# Side-chain substitutions in a minibinder against an Aha1-like domain

The target was the Activator of Hsp90 ATPase homologue 1/2-like C-terminal domain-containing protein from Flavihumibacter solisilvae, and the binder was a 72-residue helical miniprotein.

Target sequence: MSRFMFAETTIIIHAERGRVWDILVSPDYIRSWDDLPKDFNESRLEMGTEIKWTIEPDKFTTLTVTAWEPEQYLQQSLYVSTWEKLPSPGDIAYHYILKDNGTTTLLSIRVGDFSLLSNGESFYEASVEFADRAAQKIKELAEA

Starting binder: GKKEAIEEIREALKLIAKYAAVGPGFAILGVMLKLEYEEALKRGASEEEMEKLKREVKKLLKRIYEAIKRQQ

Predicted complex (target, then binder):
Amino acid sequence: MSRFMFAETTIIIHAERGRVWDILVSPDYIRSWDDLPKDFNESRLEMGTEIKWTIEPDKFTTLTVTAWEPEQYLQQSLYVSTWEKLPSPGDIAYHYILKDNGTTTLLSIRVGDFSLLSNGESFYEASVEFADRAAQKIKELAEA
Amino acid sequence: GKKEAIEEIREALKLIAKYAAVGPGFAILGVMLKLEYEEALKRGASEEEMEKLKREVKKLLKRIYEAIKRQQ
């Protein structure tokens, strides 16, 4: 509790917030900077949308949209099937935060808080790599 | 054998860690399988259990590879 464990990156994107937002929430764009299960067929993310990746019936992970502020904030709460306890919404989540920066957008990606897990360090380390690569890919798509 | 399965799991987990940044689901599933593998080693898990883990890890790695191709 005296230490939080968030993977975090912040990047300047030379595009407007609306462009960046569309890249964050449209499945066709998401498949370019991230991945979606083959059976995911929603036209856009929205409040409550769940994405589930499954290796075996008892070995899966989900992201659920638990906060939705168009062009400003997307929160996807994380659950992993081997966790002993289901976290409260937002406690362990992917946070995408957009702010205007003149004619550009400041994108922050935060993933955590993994300190809420007894074995969270490996999740944290993997999320650092994700956050950095995702931010760069989103920038490339937005500026193309 | 068991030694071969362990080596194959270890190498596959390394590749998963390297490439899982293509998606949060892949990154998270990779950590889940890594932690299960580490616990299985600590317990001295059977060859059968290690072979099952090997199949699961290779399945995830295959899906990561397919996702990389889609992103190109």

The site combined a hydrophobic surface, including target Trp53, Ile55, Leu78, Val80, Tyr94 and Phe123, with charged residues such as Asp34, Asp35, Lys59 and Arg133. The binder's second helix lay across this surface, while its third ran beside the target strand bearing Ile55.

All structures and effects on binding were computed, not measured. Each trial was compared with the template, the best design up to that point.

## Trial 1: M32R + K59R

With M32R + K59R, the modelled interaction became much weaker, and no reliable pose emerged. Binder Met32 had rested against target Lys59, Val80 and Thr82, while binder Lys59 had hydrogen-bonded to the backbone of target Ile55. Arginine at 32 may have brought an unwelcome charge near the target lysine, but the substitutions were not tested separately.

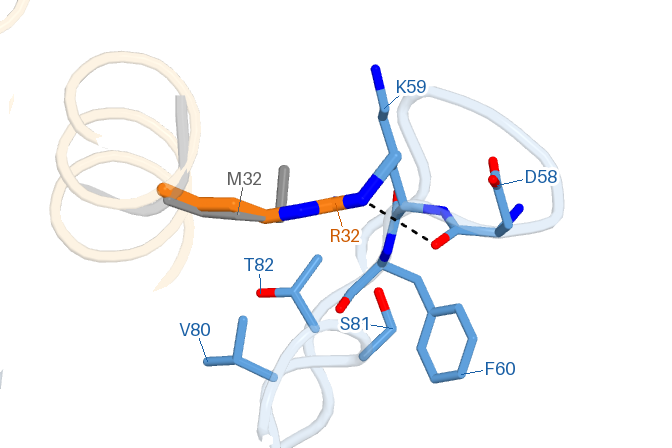
M32R near target Lys59, Val80 and Thr82, with the old side chain in gray, the new one in orange and target residues in blue. In every panel, a dashed line is a polar contact in that particular model; the description keeps to bonds found in a majority of the models.

## Trial 2: L35F + L60K

L35F + L60K gave a far poorer predicted binder, again without a dependable pose. The binder's two leucines had covered target Phe123 and Ile55, respectively. Either a bulky ring at 35 or a charge at 60 could have spoiled these hydrophobic contacts.

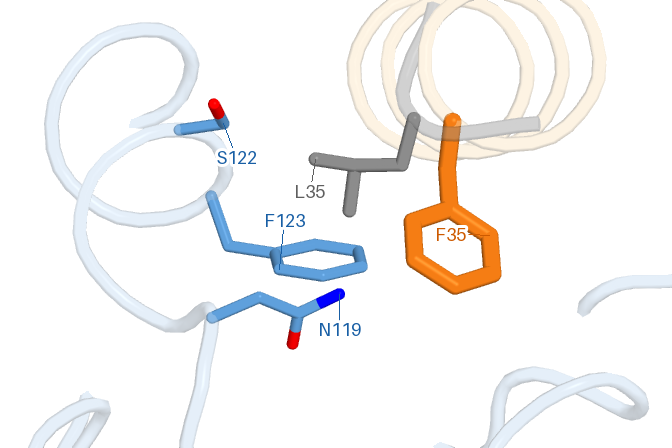
L35F beside target Asn119, Ser122 and Phe123.

## Trial 3: M32Y

M32Y alone was predicted to diminish binding sharply. The tyrosine retained methionine's contacts with target Lys59 and Thr82 but missed Val80. Binder Lys34 also lost its hydrogen bond to target Ser122, and binder Glu36 its packing against target Lys59. Together with trial 1, this suggested a site suited to a side chain that is both flexible and nonpolar.

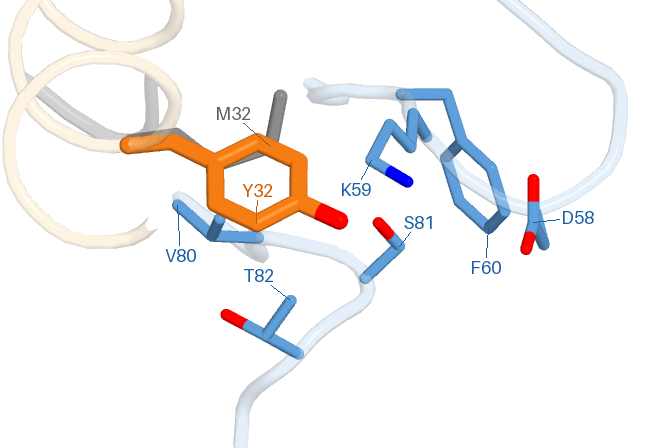
M32Y among target Lys59, Val80 and Thr82.

## Trial 4: V31A

V31A left predicted binding about the same. Alanine still touched target Ser122 and Phe123, so valine's branches appeared dispensable. Binder Lys34 lost its hydrogen bond, while binder Ala27, Leu33 and Leu35 gained contacts with target Ala126, Ile55 and Ser122, respectively. The starting design remained the template.

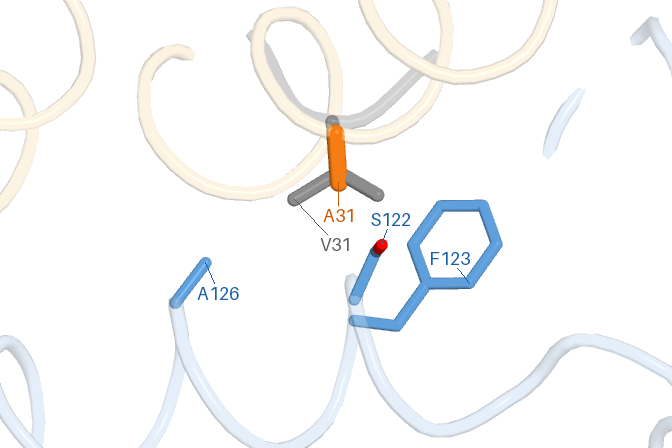
V31A facing target Ser122, Phe123 and Ala126.

## Trial 5: L53W + R63P

The modelled interaction weakened greatly with L53W + R63P. Binder Leu53 had only grazed target Lys59, and binder Arg63 had hydrogen-bonded to the backbone of target Thr54. Neither replacement made a lasting contact. Proline lacks the amide hydrogen needed within a helix and may have distorted the binder's third, although the tryptophan could also have contributed.

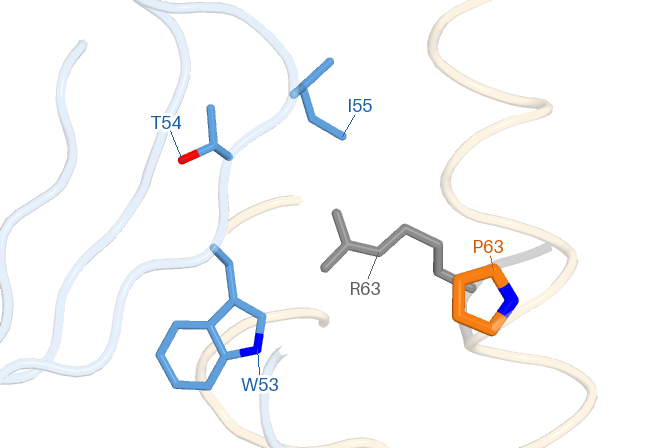
R63P opposite target Trp53, Thr54 and Ile55.

## Trial 6: V31D + L53H

V31D + L53H produced a poorer predicted binder. Binder Asp31 hydrogen-bonded to target Ser122 and stayed against Phe123, while binder His53 had no stable partner. The pose shifted: despite new contacts at binder positions 25 to 27, Ile28 left target Thr61 and Leu78, and binder Pro24 left target Phe130. Placing a carboxylate against an aromatic ring may have cost more than the hydrogen bond repaid, but the histidine's share was unknown.

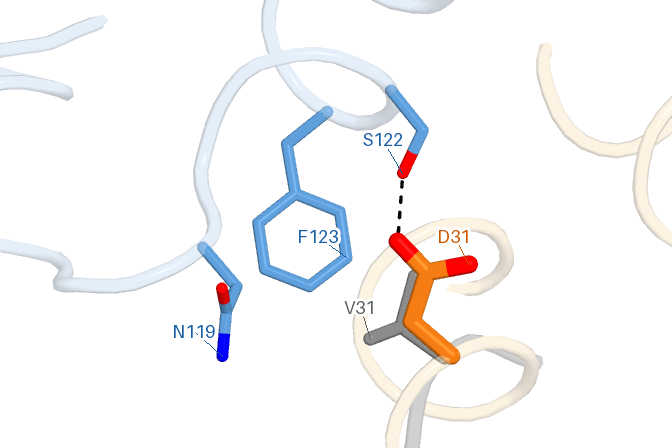
V31D near target Asn119, Ser122 and Phe123, with the old binder superimposed on the new pose.

## Trial 7: L29F + R63Q

L29F + R63Q made little difference to the modelled interaction and was not retained. Binder Phe29 kept leucine's contacts with target Trp53, Ile55, Phe60 and Thr61 and extended to Thr54 and Lys59. Binder Gln63 preserved the hydrogen bond to the target backbone. Wider coverage thus brought no net gain, perhaps because binder Ile28 and Lys34 lost contacts elsewhere.

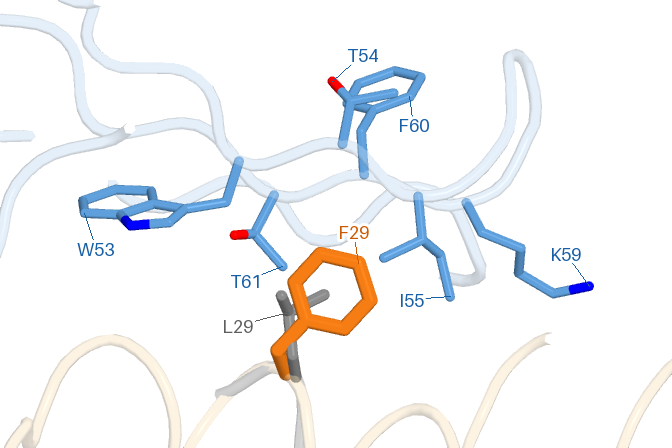
L29F against target Trp53, Ile55, Phe60 and Thr61.

## Trial 8: A21M

Predicted binding was essentially unchanged by A21M. Like alanine, methionine at this position in the binder's first helix touched target Arg133, and its extra length found no new partner.

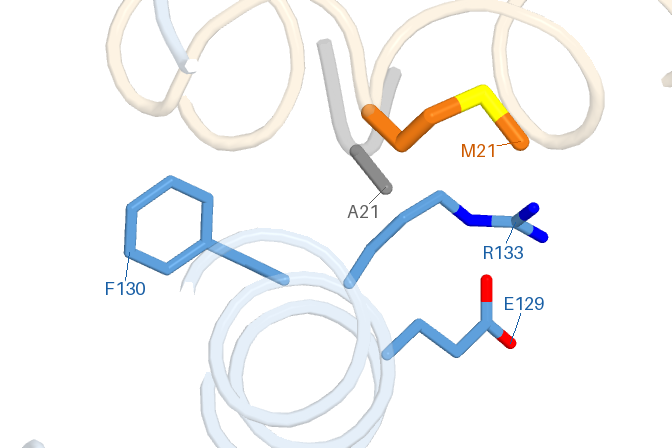
A21M near target Glu129, Phe130 and Arg133.

## Trial 9: R63M

R63M was predicted to boost binding and entered the template. Binder position 63 exchanged its hydrogen bond to the backbone of target Thr54 for nonpolar contact with Ile55. Binder Leu33 also reached Ile55, binder Phe26 met target Trp53, and binder Glu36 met target Thr82. Methionine, which suits helices well, probably improved the hydrophobic cover over this strand.

Binder Glu56 also drew away from the like-charged target Glu56. That repulsion had eased in trial 7 without a net benefit, making it a less persuasive explanation.

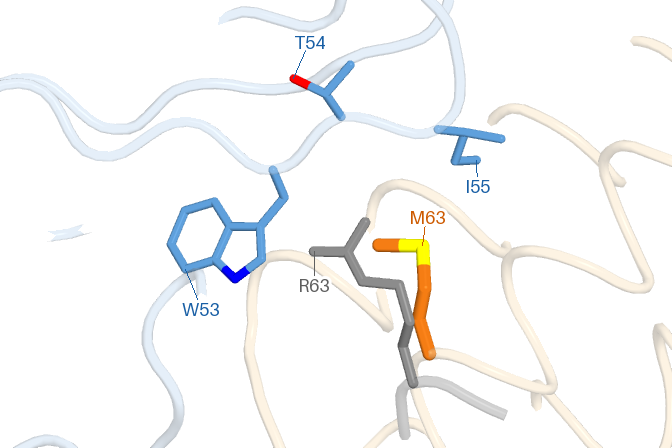
R63M beside target Trp53, Thr54 and Ile55.

## Trial 10: A21W + G23N

A21W + G23N was about as good a predicted binder as the new template, which stayed in place. Binder Trp21 lay against target Arg133, and Asn23, in the binder's loop, engaged target Asp34 and Asp35 more fully than glycine had. Possibly offsetting this, binder Gln71 lost its hydrogen bond to the backbone of target Asp34.

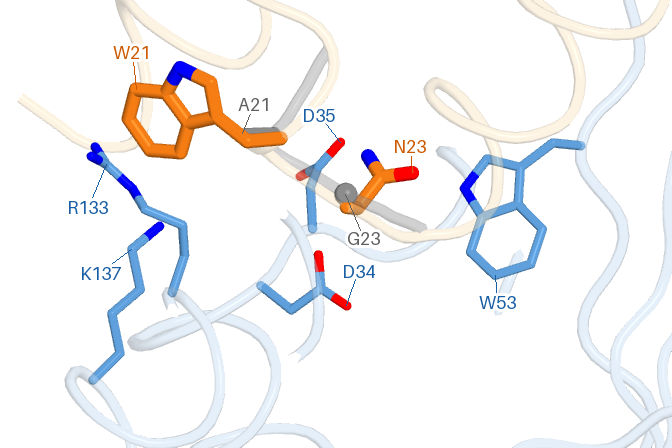
G23N and A21W near target Asp34, Asp35 and Arg133.

## Trial 11: L33M + R70L

The modelled interaction held steady with L33M + R70L. Binder Met33 took over leucine's contact with target Ile55. Binder Leu70 merely brushed target Lys38, giving up arginine's salt bridge to target Asp35, and the bridge between binder Glu36 and target Lys59 also disappeared. These ion pairs seemed to contribute little, as is common where water competes for the charges.

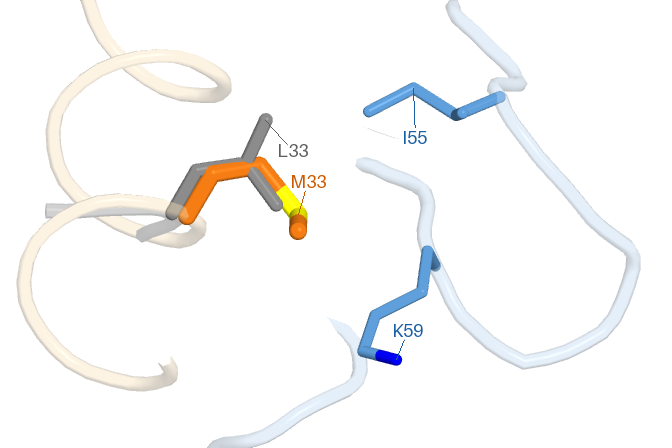
L33M next to target Ile55 and Lys59.

## Trial 12: A21W

On its own, A21W neither raised nor lowered predicted binding appreciably. Tryptophan can stack favorably with arginine, yet here it served no better than alanine against target Arg133. Binder Glu36 lost contact with target Thr82, and the template was kept.

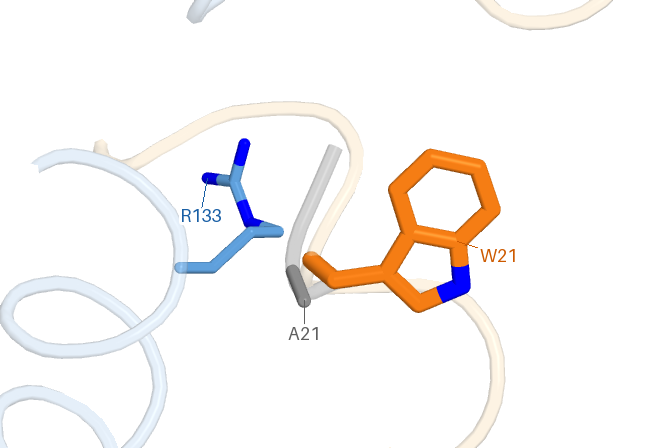
A21W alongside target Arg133.

## Trial 13: P24S + G25P

P24S + G25P made the modelled interaction stronger, and both substitutions were carried forward with Met63. At the start of the binder's second helix, Ser24 kept proline's contacts with target Tyr94 and Phe130 and added side-chain and backbone hydrogen bonds to target Asp34. Binder Pro25 settled against target Asp35 and Trp53, whereas glycine had only skimmed Trp53 and Thr61.

Binder Val22 gained a backbone hydrogen bond to target Arg133, and binder Ala27 reached target Ala126. In exchange, binder Phe26 and Leu29 left target Trp53, and binder Ile28 left target Thr61. Proline is well tolerated in a helix's first turn, so moving it along plausibly kept the turn rigid while freeing position 24 to donate hydrogen bonds. Neither substitution could be credited alone.

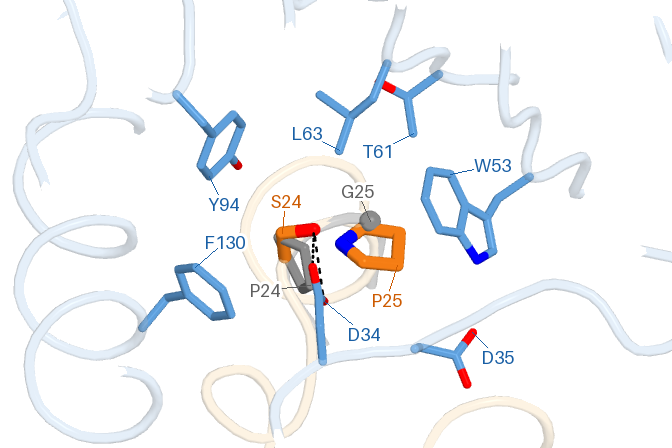
P24S and G25P among target Asp34, Asp35, Trp53, Tyr94 and Phe130.

## Trial 14: I28F

I28F left the design a comparable predicted binder and was not adopted. The ring kept isoleucine's contacts with target Leu78 and Phe123 and reached Tyr94, Phe114, Ala126 and Ser127. However, binder Val22 lost its hold on target Arg133. The pocket evidently had room, but filling it may have displaced the neighboring turn.

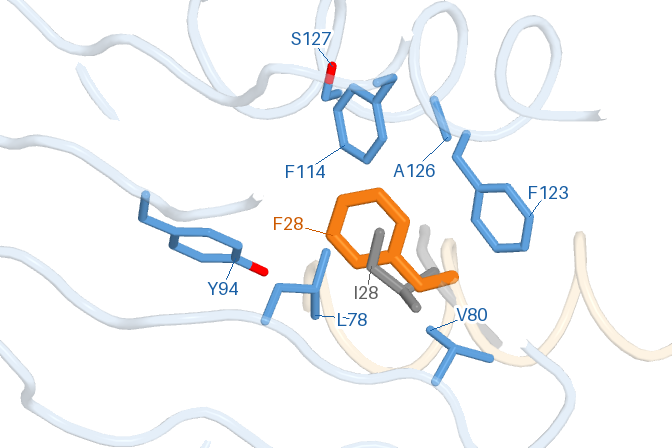
I28F surrounded by target Leu78, Tyr94, Phe114, Phe123, Ala126 and Ser127.

## Trial 15: A21S

A21S had no clear effect on predicted binding. Serine touched target Glu129 and Arg133, as alanine did in this template. Binder position 21 had now accepted polar, aliphatic and aromatic replacements, as expected of a peripheral site.

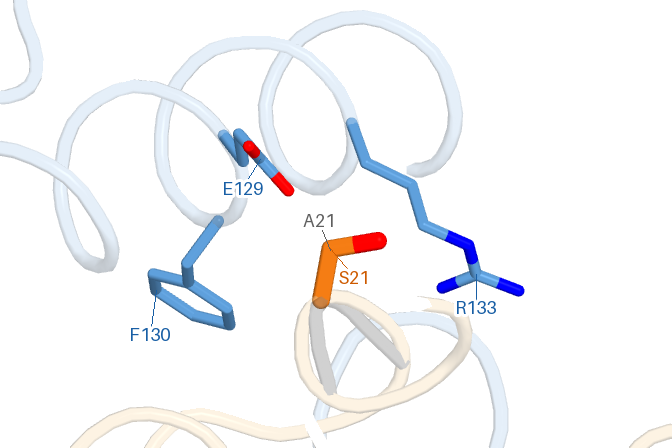
A21S close to target Glu129, Phe130 and Arg133.

## Trial 16: L35I

With L35I, the modelled interaction stayed level. Isoleucine maintained the contact with target Phe123 and added one with Asn119, suggesting that either aliphatic isomer could cover the ring adequately.

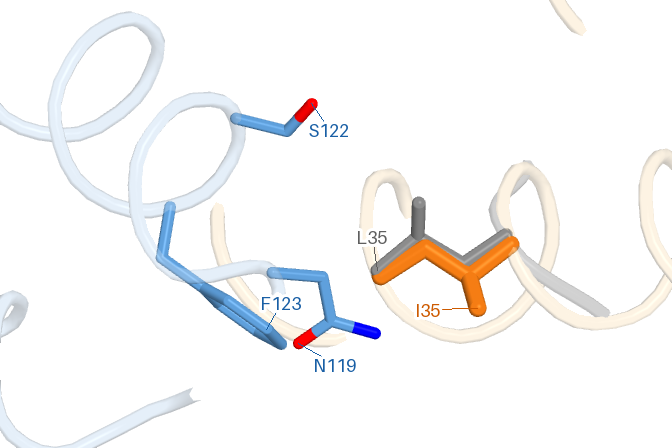
L35I against target Asn119, Ser122 and Phe123.

## Trial 17: V31A

V31A, repeated on the current template, was again predicted to be neutral. Alanine preserved the contacts with target Ser122 and Phe123. Binder Met32 now reached Phe123 too, perhaps compensating for the smaller side chain, while binder Gln71 left target Ser32.

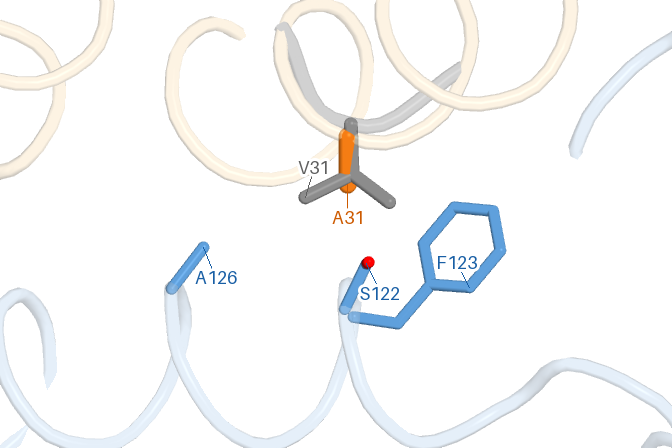
V31A beside target Ser122, Phe123 and Ala126.

## Trial 18: F26L

F26L yielded a similar predicted binder, leaving the template unaltered. Leucine lay against target Asp35 as phenylalanine had, so an aromatic ring seemed unnecessary. Binder Ala21 and Val22 lost interactions with target Arg133, and binder Ala27 left target Ala126. The contacts did not explain why these losses cost so little.

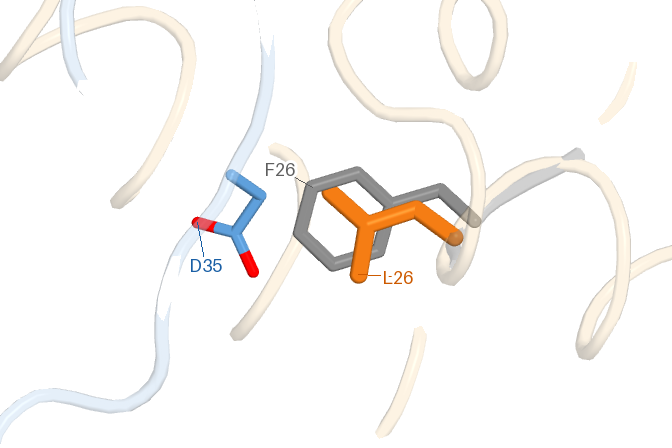
F26L next to target Asp35.

## The final design

The best design came from trial 13 and carried P24S + G25P + R63M. It was a far better predicted binder than the starting design, with a confidently modelled interface.

Final binder: GKKEAIEEIREALKLIAKYAAVGSPFAILGVMLKLEYEEALKRGASEEEMEKLKREVKKLLKMIYEAIKRQQ

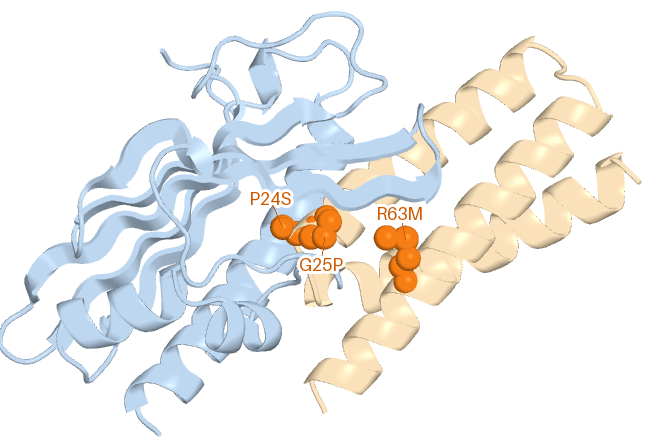
The final complex, with the target in pale blue, the binder in pale orange and the side chains that differ from the start as orange spheres.

## What this target wants from a binder

The predictions favored a hydrophobic face on the binder's second helix. Ile28, Val31 and Leu35 covered the region around target Phe123, Leu29 and Leu33 met target Ile55, and Met32 reached target Val80. Position 32 appeared to need a flexible, nonpolar side chain. Others were more forgiving, accepting phenylalanine at 28, alanine at 31 and isoleucine at 35 without gain.

At the start of that helix, the favored pair was serine at 24, hydrogen-bonded to target Asp34, and proline at 25, against target Trp53. On the third helix, binder Lys59 and Leu60 held target Ile55, and methionine was preferred to arginine at 63, although it was no longer a steady contact in the final model. Binder positions 21, 26 and 70 tolerated the replacements tried.

The predictions argued most directly against tyrosine at 32. Paired substitutions also cautioned against charges at binder positions 31, 32 and 60 and against proline within the third helix, though their partners may have shared the blame. Larger side chains that simply touched more of the target brought no predicted advantage.